# A minibinder against an AsnC/Lrp ligand-binding domain

The target was an AsnC/Lrp ligand-binding domain-containing transcription regulator from the TACK group, possibly a single domain of it.

Target sequence: MLKVSGLISACVLIRAERGRFKEVVEEMGRFEGVKDVFAVLGRFDVVVDLEAPSMEDLTKTAFKMGNMAGVVFTETLVEAKVKG

Starting 93-residue minibinder: NPPDKSAVYIVMYNPDGGNVARVAALLGLDLAEDVEIFGDFAIPRVDLDDPAKRDAYLRYVFDERLGDLDLDDPNDLRTYRIFRRVIAQVLAQ

A model of the two together, with the target as the first chain:
């Protein structure tokens, strides 16, 4: 069981359609829990710093991000914690 | 109290053809048992209590996702810092 002391942290890696990453950056900033959004060069085009109160909420946000116009591919890496 | 198990999830939207199988192989996962597939999403789950899987996850993040970063670029440094924070619990083990 993953246990966190409040919010679950995640990093969303996004490939955007060519020429649309500014639009994607702006729209990604509107999702609840988004702490930061910025464009990068390399294997992905946009990085999102995301927090969510549960895996359920994180997954719902990731689904919405994946279905946004201009998004080709996402990969979300999630913070893991060990409950003591 | 027994310790709770720990796991990390990777939520992949619209993975290319064999990409999910490649990711599962890199992480030492059984595609049928350790990856949930739902529509255009695939969700690998990595059991961090297994040292081999924990090590594979760290290599995946550092080699496959961070390997091309230029830390002299401010946005790449920002990306690196986010990754380090996100996996801090794994690194502490």
């Amino acid at each position: 069981m993953l246990k966190v002391s409040g919010l679950i942290s995640a990093c969303v890696l996004i490939r955007a359609e060519r020429g649309r990453f500014k639009e994607v950056v702006e729209e990604m900033g509107r999702f609840e829990g988004v702490k930061d959004v910025f464009a990068v060069l390399g294997r992905f085009d946009v990085v999102v710093d995301l927090e969510a109160p549960s895996m359920e909420d994180l997954t719902k946000t990731a689904f919405k991000m994946g279905n946004m116009a201009g998004v080709v591919f996402t990969e979300t890496l999630v913070e893991a914690k060990v409950k003591g | 109290n027994p310790p709770d198990k720990s796991a990390v999830y990777i939520v992949m939207y619209n993975p290319d053809g064999g990409n999910v199988a490649r990711v599962a192989a890199l992480l030492g996962l059984d595609l049928a048992e350790d990856v949930e597939i739902f529509g255009d999403f695939a969700i690998p789950r990595v059991d961090l209590d297994d040292p081999a899987k924990r090590d594979a996850y760290l290599r995946y993040v550092f080699d496959e996702r961070l390997g091309d970063l230029d830390l002299d670029d401010p946005n790449d440094l920002r990306t690196y810092r986010i990754f380090r924070r996100v996996i801090a619990q794994v690194l502490a083990q």

The binder's first strand paired with the target strand carrying T74 and T76, beside the target helix bearing A62 and F63. Its second helix met target R43 and E75, while its third lay across the target's sheet, covering C11, L13 and F38.

All structures and binding changes here came from computation, not experiment. Each mutant was built on the working design, the best binder so far, and compared with it. Mutations came in pairs, so neither partner's effect was isolated.

## The third helix and the N-terminal region

The first mutant was I82W/V90A, both in the third helix. I82 had rested against target C11, F38 and D49, whereas V90 had no lasting contact. The pair was predicted to bind far more weakly. W82 no longer reached target F38, and binder N75 and V86 also lost packing, suggesting that the bulky indole disturbed how the helix sat.

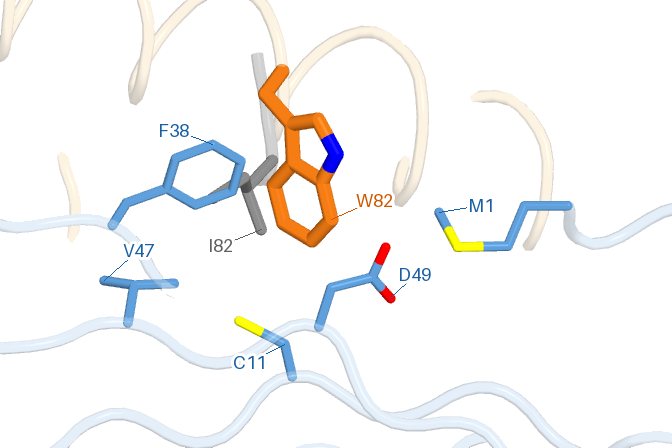
I82W near target C11, F38 and D49, with the old side chain gray, the new one orange and target residues blue. Each close-up shows one of several predicted models, with close polar atoms joined by dashes; the description keeps to bonds found in a majority of the models.

D4T/F83E changed a loop aspartate salt-bridged to target K83 and a phenylalanine nestled among target C11, L13 and L77. Predicted affinity decreased sharply, and the binder could not be placed reliably. Burying a carboxylate among nonpolar side chains is costly, making F83E a plausible cause.

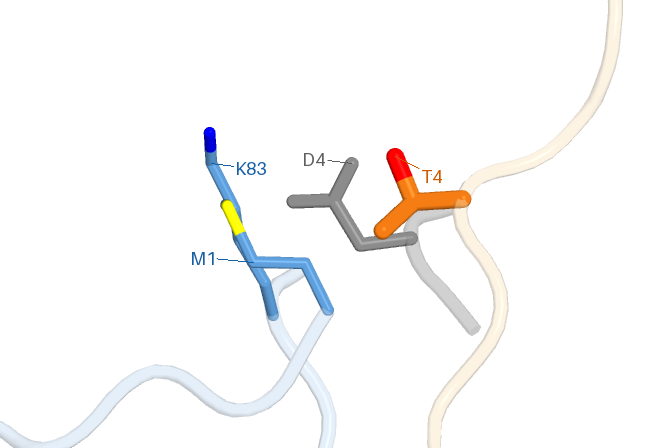
D4T with target M1 and K83.

In V11N/V86R, the first valine had touched target A62, and the second target S9, A10 and V78. The combination was computed to be highly unfavorable. No trustworthy pose emerged, but both sites may be poorly suited to polar side chains.

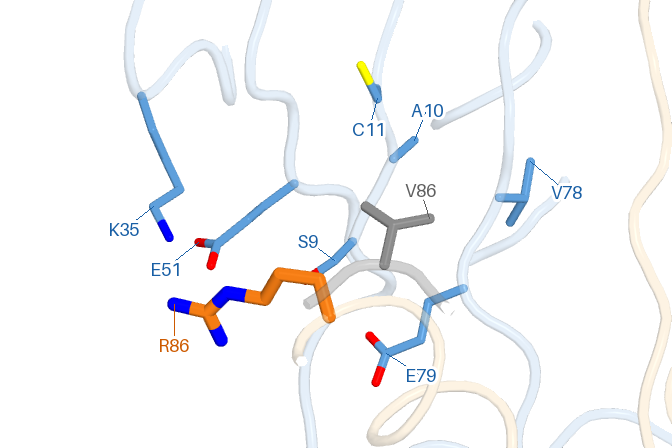
V86R near target S9, A10 and V78.

R78I/V86I revisited V86 and replaced an arginine that paired with target D36 and leaned on target F38. It was predicted to destabilize the complex greatly. The binding geometry was uncertain, so a lost salt bridge and crowding at position 86 remained only possibilities.

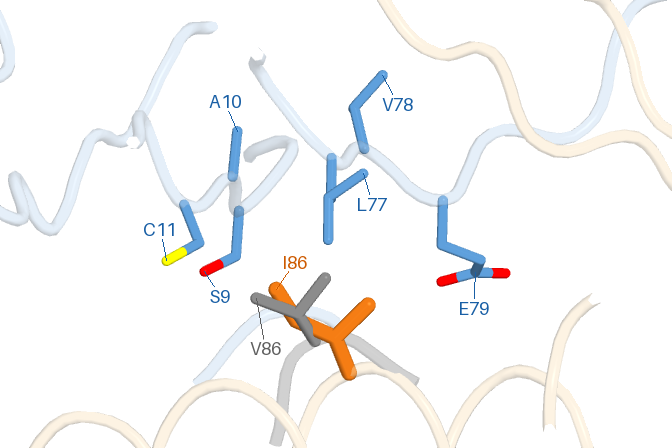
V86I with target S9, A10, L77 and V78.

Next came V11I/T79I. V11, on the first strand, had contacted target A62 and made a backbone hydrogen bond to target T76; T79, on the third helix, had touched target F38. This mutant was predicted to bind far more tightly and became the working design. I11 kept the old contacts and added target T59, F63 and V78, while I79 extended to target V40 and V47. Fuller hydrophobic packing probably outweighed the loss of the salt bridge between binder E64 and target R43.

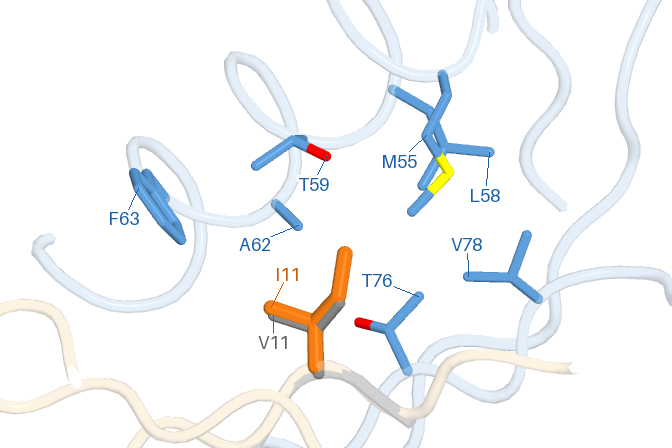
V11I among target T59, A62, F63, T76 and V78.

## The N-terminal loop and the helices

D4Y/Y60N altered D4, now only grazing target K83, and the second helix's Y60, which lay against target E75 and hydrogen-bonded to it. A large decrease in predicted affinity followed. The binder adopted a different pose, with Y4 on target E75 and N60 lacking any steady contact. Asparagine was probably too short to do the tyrosine's job.

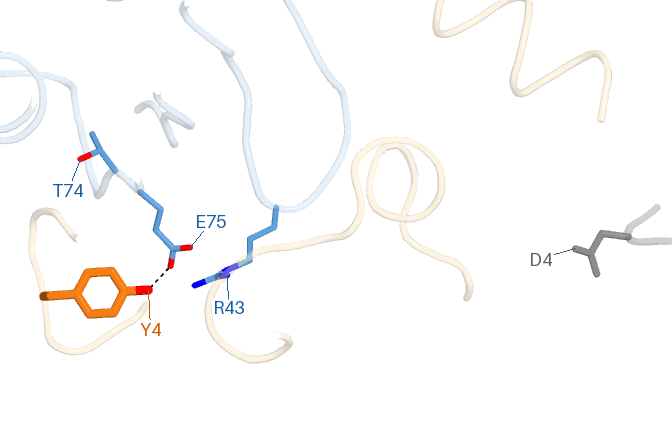
D4Y with target R43, T74 and E75.

Before R85F/V86W, R85 formed a salt bridge with target D49, and V86 touched target A10 and L77 while bonding through its backbone to target A80. The mutant was predicted to bind much more weakly. It had no dependable pose; the rings may have been too bulky, and phenylalanine could not supply the charge.

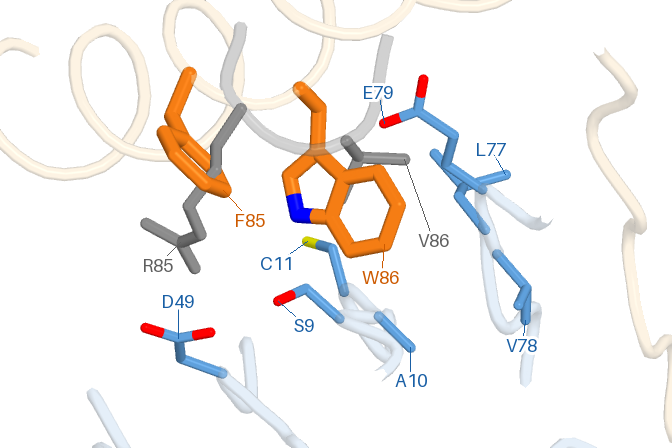
R85F/V86W near target A10, D49 and L77.

D4I/E64N removed two acidic side chains, one at the fringe near target K83, the other on a residue with a backbone hydrogen bond to target R43. The change was computed to be strongly unfavorable, leaving the binder's placement unresolved. Those modest contacts did not explain so large an effect.

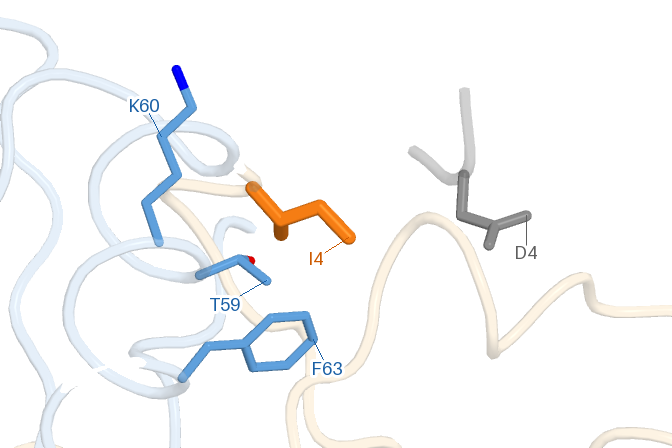
D4I with target T59, K60 and F63.

## Along the paired strands and around target F38

In N14Y/N75M, loop residue N14 had brushed target F73, while N75 had sat on target F38 and hydrogen-bonded to the backbone of target A39. Predicted affinity decreased. Y14 packed against target F73 and E75, hydrogen-bonding to the latter, but M75 retained only the packing on F38. Losing the bond to A39, which methionine's side chain could not replace, may have outweighed the gains.

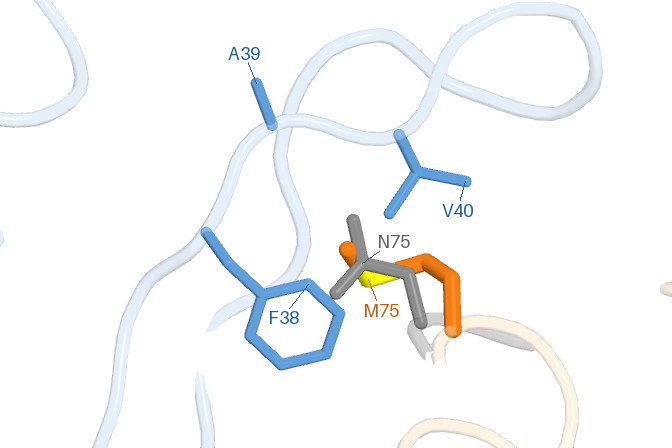
N75M beside target F38, A39 and V40.

I11L/V46I exchanged the isoleucine touching target T59, A62, F63 and V78 for its isomer, and enlarged a valine with no regular target contact. The pair was predicted to destabilize the complex. L11 held on to target T76 and V78 but lost the target helix, and I46 stayed off the interface. Shape therefore seemed to matter at position 11, where isoleucine's β-branching also suits a strand.

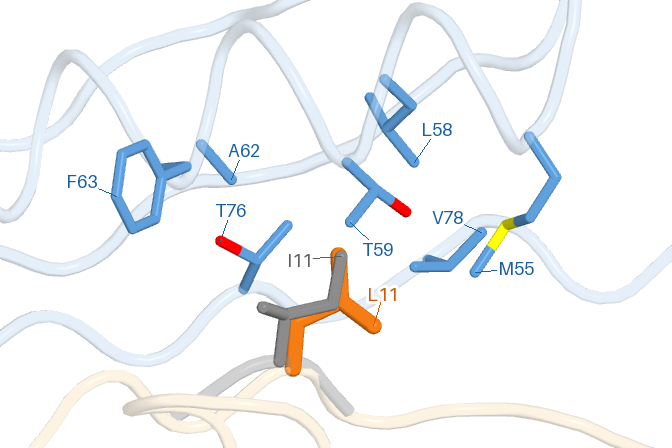
I11L among target T59, A62, F63, T76 and V78.

P15T/R78Q replaced a loop proline that skimmed target V72 and the arginine contacting target D36 and F38. Binding was predicted to be far weaker. T15 only grazed target F73; Q78 stayed on F38 but lost the salt bridge, and some packing disappeared elsewhere. Together with R78I/V86I, this suggested that a positive charge opposite target D36 was valuable.

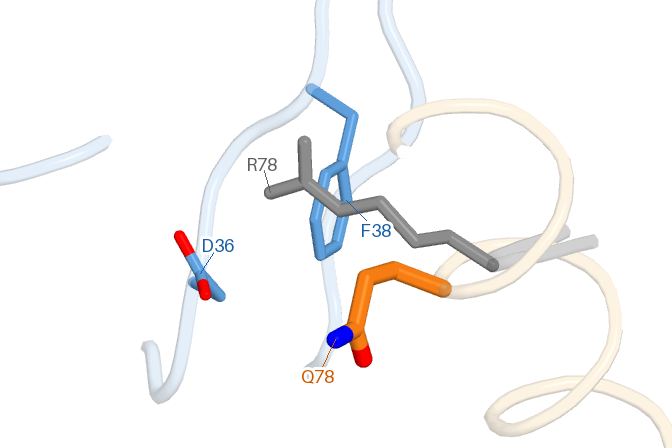
R78Q with target D36 and F38.

For S6E/I79Y, the original contacts were S6 on target V82 and I79 on target F38, V40 and V47. Predicted affinity was essentially unchanged, and the working design was retained. E6 lightly touched target K83, while Y79 traded target V40 for C11 and L13. Binder F83 lost its own contact with C11, so the larger ring may simply have redistributed the packing.

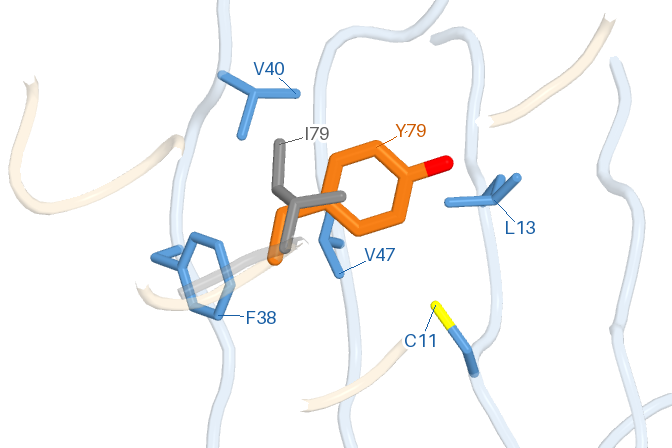
I79Y among target C11, L13, F38, V40 and V47.

## Target F63 and the neighboring sheet

Y60N/V61L changed adjacent residues of the second helix: Y60, hydrogen-bonded to target E75, and V61, just within reach of target L77. It was computed to be very unfavorable, and no reliable binding mode was found. Both mutants containing Y60N had thus fared badly, implicating the tyrosine without proving its role.

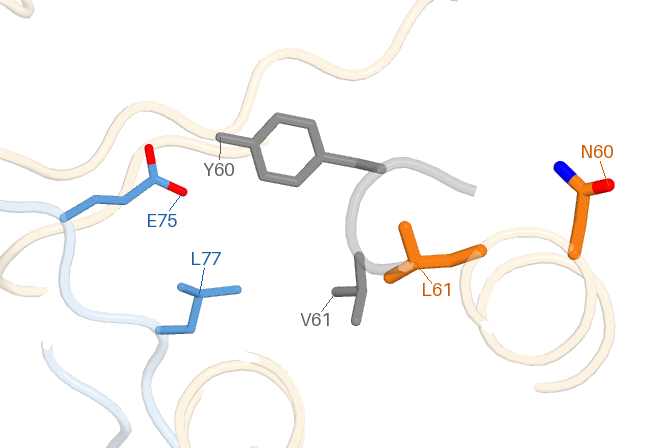
Y60N/V61L with target E75 and L77.

N14D/F38I altered the asparagine brushing target F73 and the binder's own F38, a second-strand residue resting on target F63. The pair was predicted to stabilize the complex and was carried into the working design. D14 and binder N19 now packed against target F73, and I38 preserved the contact with F63. Binder E64 regained its salt bridge to target R43, although binder R65 lost packing on target E75. A small adjustment of the whole interface may explain the benefit.

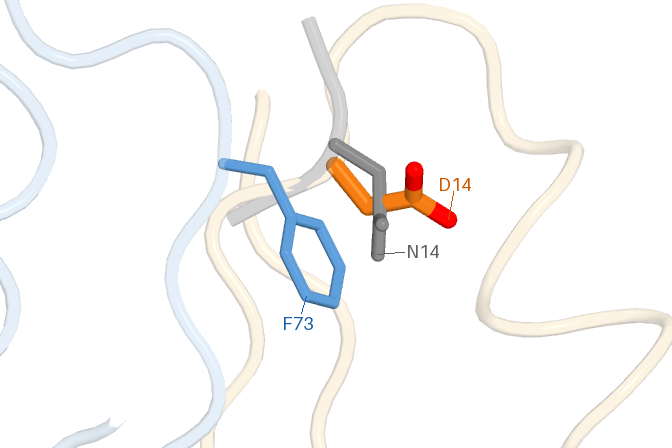
N14D beside target F73.

In Y13F/F41R, Y13 had lain against target G66, V72, F73 and T74, and F41 against target F63, G66 and N67. The mutant was predicted to bind about as tightly and was not adopted. F13 kept the packing and the backbone bonds to target T74 while adding target V71, suggesting that the hydroxyl was dispensable. R41 hydrogen-bonded to target N67 and the backbone of F63, perhaps compensating for the missing ring.

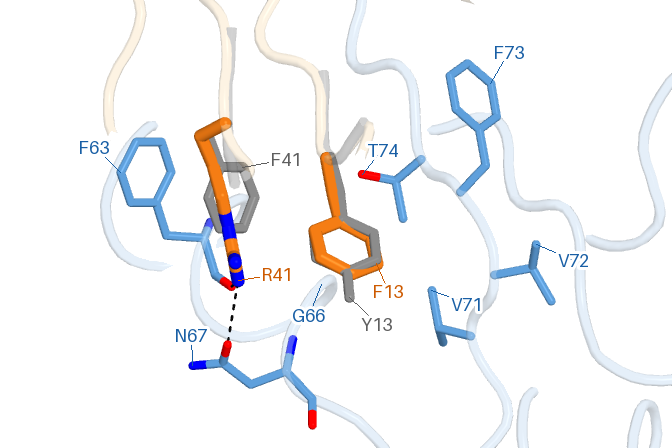
Y13F/F41R with target F63, G66, N67 and V71 through T74.

N75Y/F83S replaced the asparagine engaging target F38 and A39 and the phenylalanine covering target C11, L13 and L77. Predicted affinity decreased steeply. With no credible pose, the cause was uncertain, but serine, like glutamate earlier, would be a poor partner for that nonpolar patch, and tyrosine might not reproduce the bond to A39.

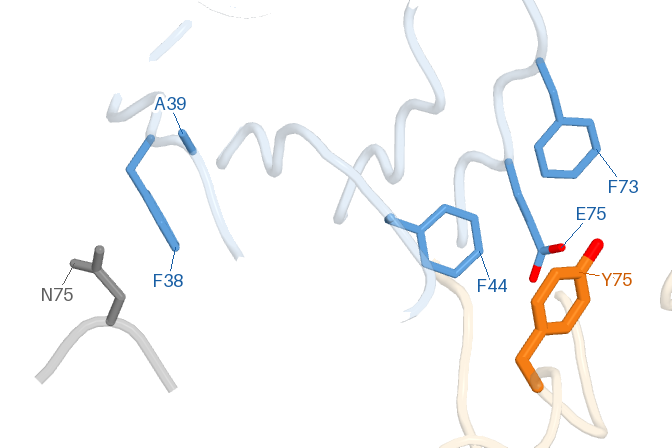
N75Y with target F38, A39, F44, F73 and E75.

## The interface as a whole

The best design carried V11I/N14D/F38I/T79I. It was predicted to bind far more tightly than the starting design, with a confidently modelled interface.

Final sequence: NPPDKSAVYIIMYDPDGGNVARVAALLGLDLAEDVEIIGDFAIPRVDLDDPAKRDAYLRYVFDERLGDLDLDDPNDLRIYRIFRRVIAQVLAQ

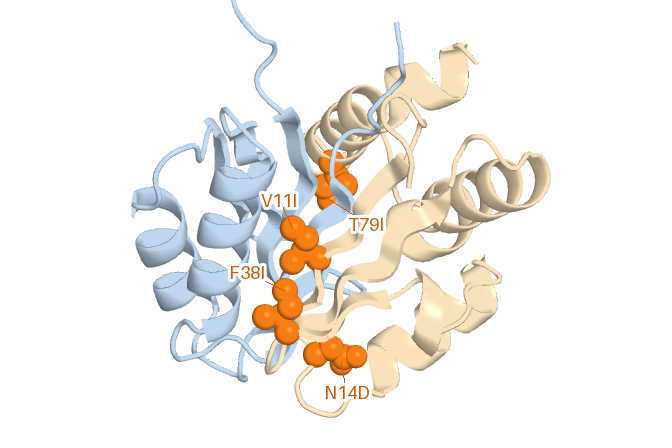
The final complex, with the target pale blue, the binder pale orange and side chains that differ from the start as orange spheres.

The predictions favored a binder strand paired with the backbone of target T74, T76 and V78, with isoleucine at position 11 reaching the target helix and an aromatic ring at 13. Aspartate at 14 and isoleucine at 38 were favored together, while position 41 appeared to accept phenylalanine or arginine.

Across the target's sheet, they favored a hydrophobic helix face: isoleucine or tyrosine at binder position 79, isoleucine at 82, phenylalanine at 83 and a compact valine at 86. Around it, the preferred designs kept polar partners, with binder N75 bonded to target A39, R78 opposite target D36, R85 opposite target D49 and Y60 at target E75.

Although every inference rested on paired mutations, the predictions argued against asparagine or leucine at 11, polar residues at 83, extra bulk at 82 or 86, and removing those polar partners. Every mutant that replaced binder D4 also fared poorly, for reasons its contacts left unclear.